Mutating a minibinder against a bacterial DUF4241 domain-containing protein

The target was a bacterial DUF4241 domain-containing protein: MSTVTANPSGITLIEEELGGFGGFPDHLYLIDCGDGKFACNNATMSDGTVLDGLATFPTPDDAMHYTGLLKGLNGELVKKSFEEAREIAKGKPRLNCVLLFVAGHIVEVHFVR

The starting minibinder was: MQLLDRIEFWHPELVVRVSLLDEGGIYAVEVVERPADGKRPPRRAVVRADELAAGREYERAVRDWRAFLDRKRAAARQ

Modelled complex:
Amino acid sequence: MSTVTANPSGITLIEEELGGFGGFPDHLYLIDCGDGKFACNNATMSDGTVLDGLATFPTPDDAMHYTGLLKGLNGELVKKSFEEAREIAKGKPRLNCVLLFVAGHIVEVHFVR
Amino acid sequence: MQLLDRIEFWHPELVVRVSLLDEGGIYAVEVVERPADGKRPPRRAVVRADELAAGREYERAVRDWRAFLDRKRAAARQ
């Protein structure tokens, strides 16, 4: 079958309303582990590069799905703006990015450095 | 060269990186498509323009790739 061979400029959205289509929402959820610490995750890119990122979630269900995969993780869901999440990640030198998790999978990565 | 913005879209079959770069007063929108299977080489496309046009192209590329991959995820669940 076809690979994605069209260049990005050739991809055209004909449908005006794609229900459920997202991206980093204006407000999202983080897992607050206390004392200014928030849940973070590393991610390995296909080229072997390892990223460290702030874990964020578009809905409480996505955050609960994530915590259900991690034994012993204790933390509280907090709602923050995307801007606040970016600033938290920027304030932690070891973090490269903000990660958006949907149903336990990273779907978007926003780089802060 | 300076990185102005960068986002990646992750899918089990494909990772797409979209970058906006300042190349000394001319701007570039770079798209890198990296197949997850490792058997096909990455594909790279670059569009160069002034700041305003590159910014618009960056936003268009981000919007279009997000929509495409979101559709691909939705189709996989069917």

All structures and effects came from comparing computed models, and none was measured.

The first design was W10→R + R71→A. W10, on the binder's first strand, lay against target A43, M45, I106, V107 and V109 and shared a backbone hydrogen bond with V107, while R71, on the helix, grazed target L18. The pair was predicted to be highly unfavorable for binding. No reliable complex emerged, plausibly because a charged arginine was a poor substitute for a broad ring on that hydrophobic patch.

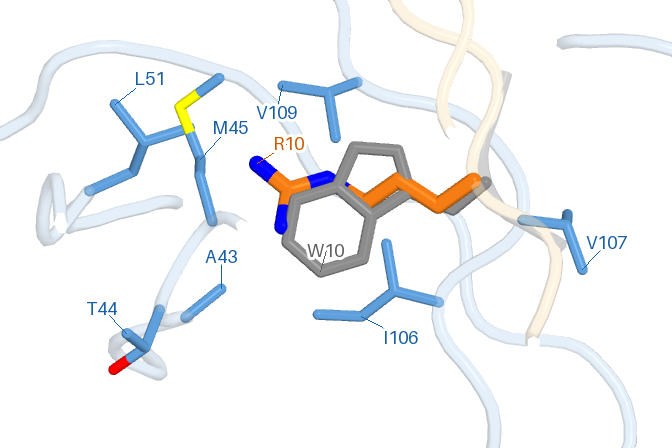
W10→R near target A43, M45, I106, V107 and V109, with the old side chain gray, the new one orange and target residues blue. The close-ups each come from a single predicted structure, whose polar contacts are dashed; some don't hold up in repeat predictions, and the text doesn't count them.

Next came E8→V + E57→N. Binder E8 paired its backbone with target V109 and rested on target F111, whereas helix residue E57 had no consistent contact. All told, this variant was expected to bind far more weakly than the starting design. It could not be placed with confidence. Valine can make the same backbone bond, so the loss may have come from either side chain.

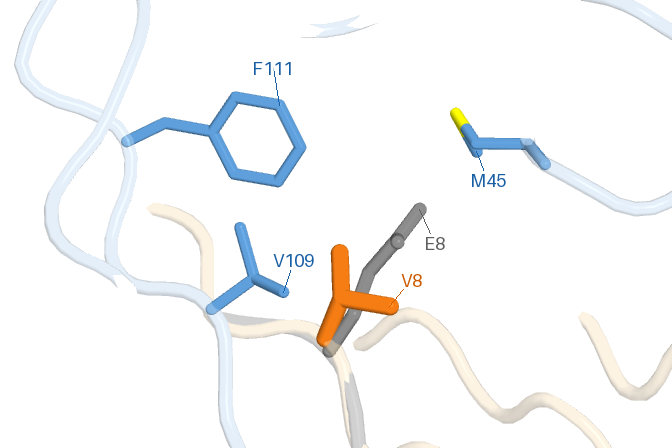
E8→V beside target M45, V109 and F111.

Y27→F + E59→R changed binder positions on the third strand and the helix, neither in steady contact with the target. Modelled binding moved upward, making this the incumbent, the best design so far and the base for further mutations. The binder shifted, R59 brushed target F21 and G22, and binder D5 and Y58 settled against target F21. Closer engagement of that loop may have helped, though neither mutation could be credited alone.

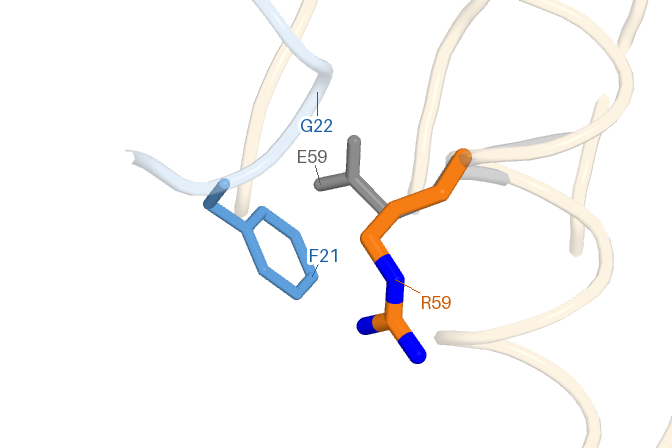
E59→R beside target F21 and G22.

In I7→V + A61→S, the first-strand isoleucine had leaned on target F24 and E108, and the helix alanine had no regular partner. With the incumbent as baseline, the pair sharply lowered predicted affinity. There was no dependable binding mode, so the contacts could not explain why such small changes cost so much.

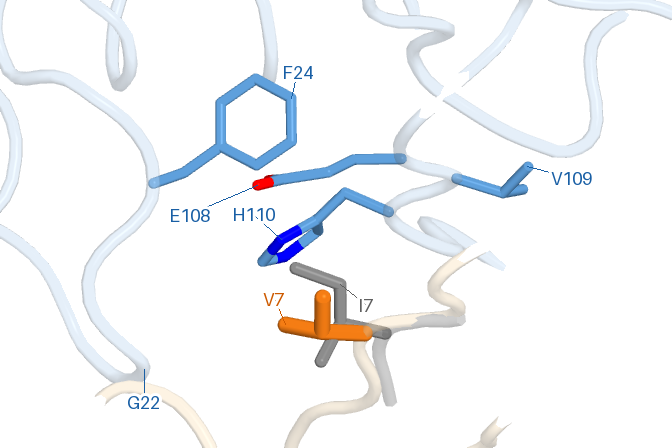
I7→V among target G22, F24, E108 and H110.

I7→V + L21→F shortened the same isoleucine, still against target F24 and E108, and replaced binder L21, a second-strand residue with no lasting target contact. The prediction marked this pair as strongly affinity-enhancing, and it became the incumbent. The binder repositioned, with V7 against target H110 and R66 against target F24, while D5 and Y58 left target F21. Since I7→V had now appeared in both a large loss and a large gain, its value seemed to depend on the accompanying mutation. The binder's new phenylalanine may have acted indirectly, through the fold.

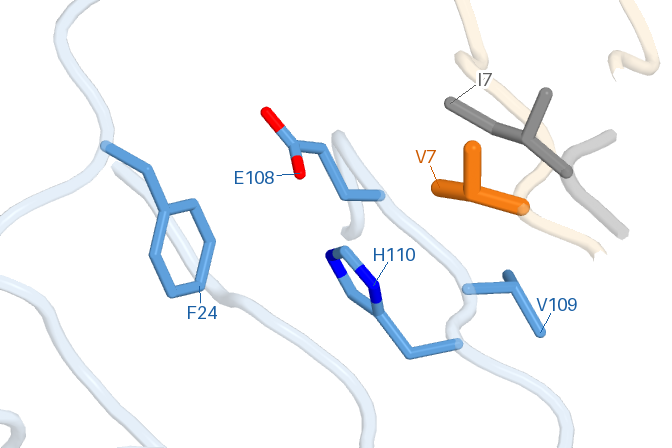
I7→V with target F24, E108, V109 and H110.

A61→S + D70→Y altered two helix positions that lacked steady target contacts in the incumbent. The combination was computed to be favorable for binding and was carried forward. In a shifted arrangement, Y70 lay on target I14 and hydrogen-bonded to target E108. Binder R73 eased off target V107, and R66 stopped packing against E108 but kept its salt bridge. Tyrosine probably suited the spot by offering a ring to the isoleucine and a hydroxyl to the carboxylate, although its effect was not separated from that of A61→S.

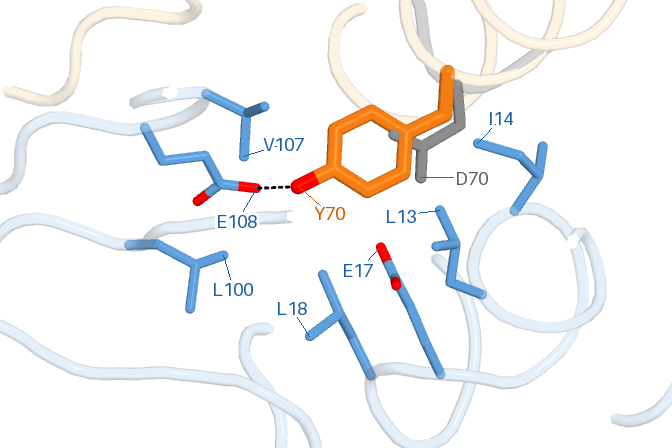
D70→Y near target I14, L18, V107 and E108.

V7→A + Y70→F trimmed the valine touching target H110 and the tyrosine bridging target I14 and E108. Overall, the variant was predicted to bind much more weakly. No trustworthy complex formed. Phenylalanine lacks the hydroxyl that bonded to E108 and alanine offers H110 less surface, so either loss could have mattered.

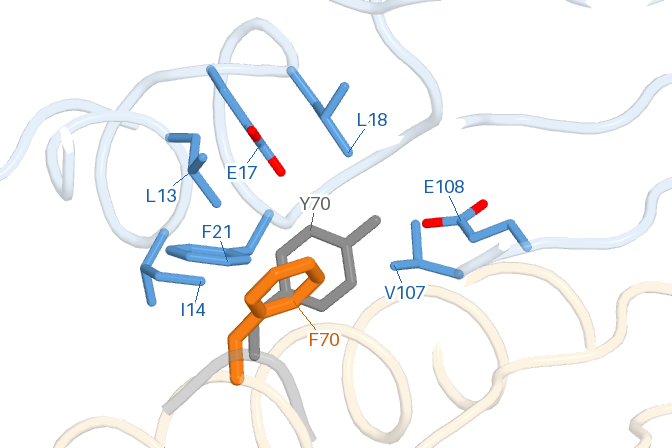
Y70→F near target I14, L18, F21 and E108.

R6→L + W10→V changed two first-strand residues. R6 had backbone and packing contacts with target F111, and W10 covered the hydrophobic patch around target M45 and V107. Relative to the incumbent, modelled binding fell steeply. The binder found no convincing placement. Valine is hydrophobic and suits strands, but it may have been too small to replace the indole, and losing R6 could have added to the damage.

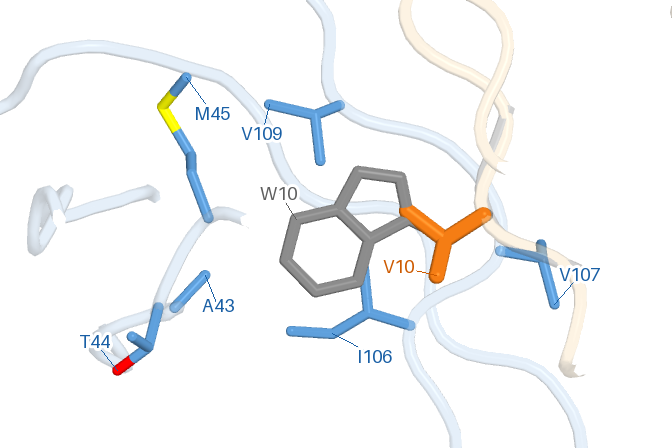
W10→V by target A43, M45, I106, V107 and V109.

R66→N + R73→M moved to the binder's helix, where R66 lay against target F24 and formed a salt bridge with E108, and R73 only skimmed target I106 and V107. The mutations took predicted affinity far below the incumbent's. The complex was too uncertain to read, but a short, neutral asparagine could not have kept the salt bridge, making R66 the likelier cause.

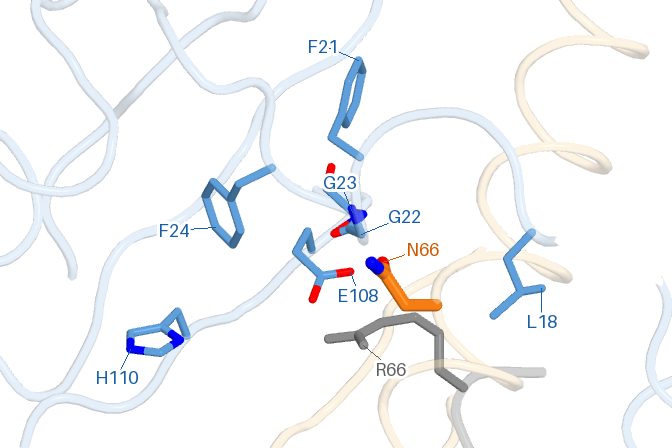
R66→N near target F21, G23, F24 and E108.

V7→N + R34→G replaced the valine on target H110 and a third-strand arginine that lightly touched target S46. The pair was computed to be severely affinity-reducing. The binder shifted, N7 hydrogen-bonded to H110, and G34 held no contact. The new bond evidently did not compensate, perhaps because asparagine and glycine both support strands poorly.

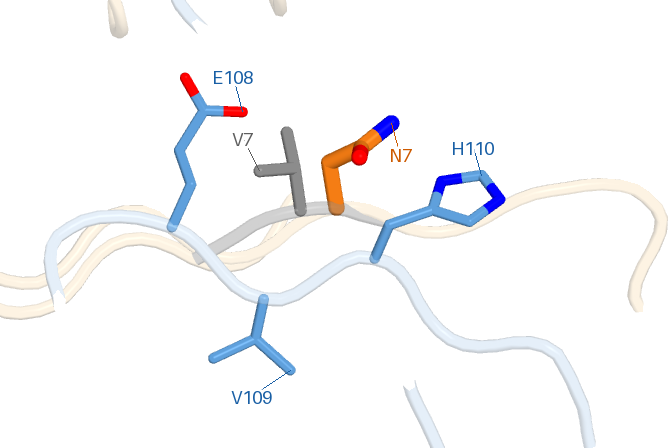
V7→N beside target E108, V109 and H110.

W10→R + F27→Y swapped the tryptophan on the target's A43, M45 and V107 patch and restored the original tyrosine at binder position 27, which had no stable contact. This was predicted to be very unfavorable for binding. Once more there was no credible complex. Two failures of W10→R with different partners pointed toward the tryptophan, without isolating it.

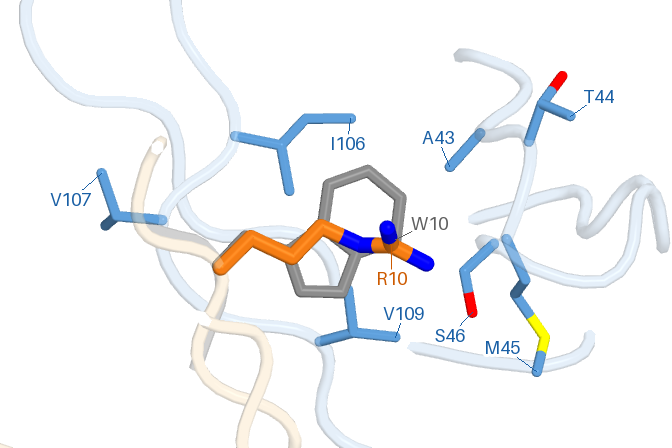
W10→R against target A43, M45, I106, V107 and V109.

A67→F + A74→V enlarged two helix alanines, the first nestled against target F21 and the second just reaching target I11. On balance, the variant was expected to bind far more weakly. The binder moved, F67 rested on target G22, V74 had no steady partner, and Y70 lost its hydrogen bond to target E108. The added bulk may have pushed the helix out of its close fit.

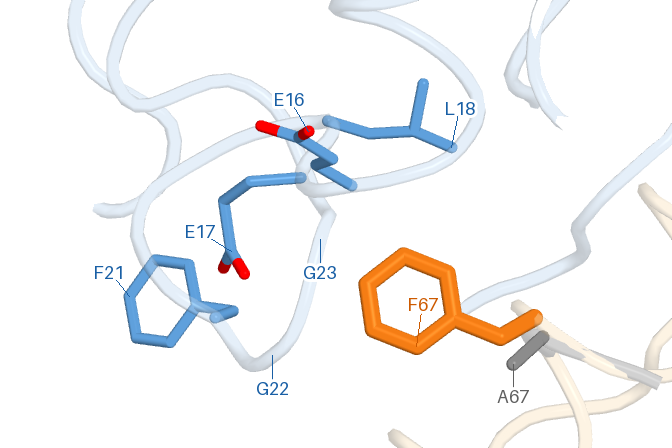
A67→F by target L18, F21, G22 and G23.

In F9→I + Y70→K, both original binder residues met target E108, F9 by packing and Y70 by a hydrogen bond, and Y70 also touched target I14. Computed binding moved sharply downward. No well-defined arrangement remained. Lysine could in principle have paired with E108, but charge apparently did not make up for two lost aromatic rings.

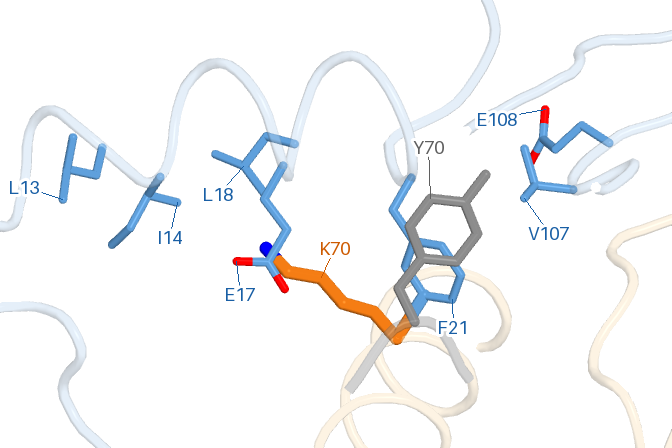
Y70→K near target I14, E17, L18 and E108.

R17→K + A67→R changed a second-strand arginine that grazed target M45 and F111, along with the alanine against target F21. Set against the incumbent, this lowered predicted affinity, though less drastically than the other losses. In the shifted complex, K17 had no persistent contact and R67 merely brushed target G22. Again, a large residue at binder position 67 seemed unable to reproduce alanine's fit.

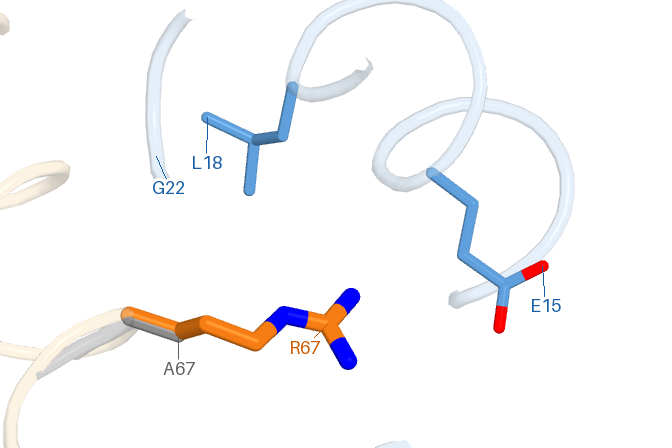
A67→R near target E15, L18 and G22.

E8→A + Y70→R replaced the glutamate alongside target V109 and F111 and the tyrosine on target I14 and E108. The prediction classed the pair as heavily affinity-reducing. The binder had no reliable position. As with lysine, a positive charge at 70 may have been no match for tyrosine's ring and hydroxyl, and alanine at 8 would have offered F111 little surface.

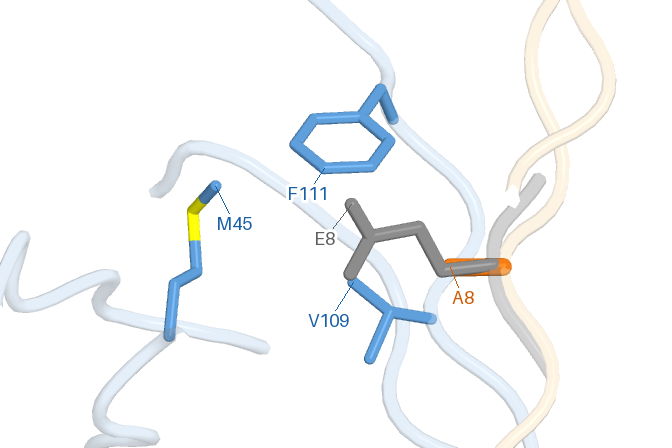
E8→A next to target M45, V109 and F111.

E8→K + A67→I reversed the charge of the residue lying on target F111 and enlarged the alanine on target F21. Together they were modelled as strongly unfavorable for binding. With no dependable complex, the cause stayed open. A branched isoleucine may have crowded the target loop, or lysine may have been a poor stand-in for glutamate.

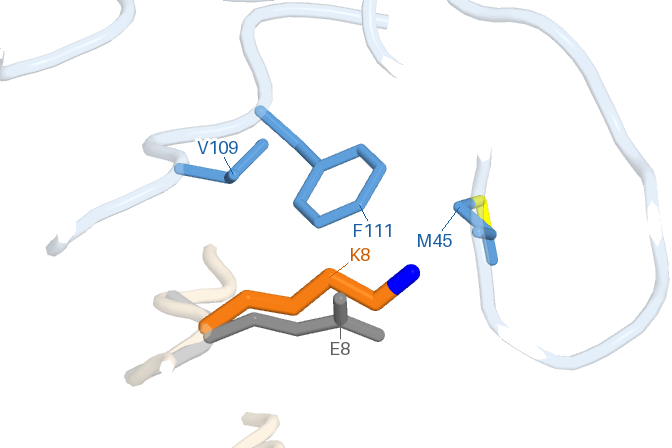
E8→K next to target M45, V109 and F111.

The best design overall carried I7→V + L21→F + Y27→F + E59→R + A61→S + D70→Y. It had a confidently modelled interface and was predicted to bind far better than the start.

Its sequence was: MQLLDRVEFWHPELVVRVSLFDEGGIFAVEVVERPADGKRPPRRAVVRADELAAGREYRRSVRDWRAFLYRKRAAARQ

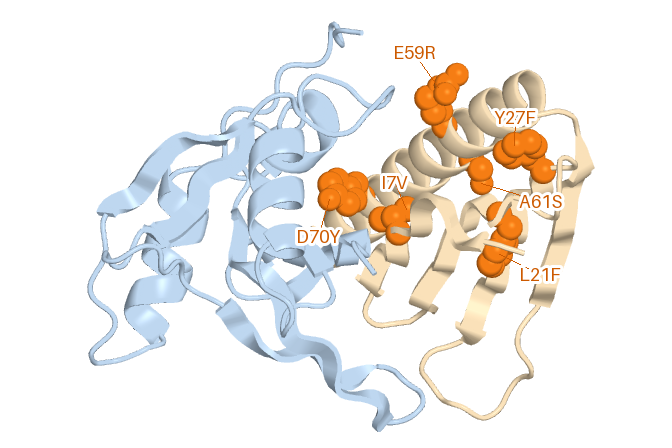
The whole final complex, with the target pale blue, the binder pale orange and side chains that differ from the start as orange spheres.

The predictions favored a binder whose first strand paired with the target's, through backbone bonds from R6, E8 and W10 to target F111, V109 and V107. Along that strand they favored a large aromatic at 10 over the hydrophobic patch, F9 against target E108, and a compact, nonpolar valine at 7 against target H110, at least alongside L21→F. Binder D5 added a salt bridge to target R86.

On the binder's helix, they favored arginine at 66 to reach target F24 and E108, a small alanine at 67 against target F21, and tyrosine at 70 to serve both target I14 and E108. Because mutations always came in pairs, the cautions were inferences: avoid shrinking or charging position 10, replacing E8 or R66, adding bulk at 67, or trading away the ring and hydroxyl of Y70.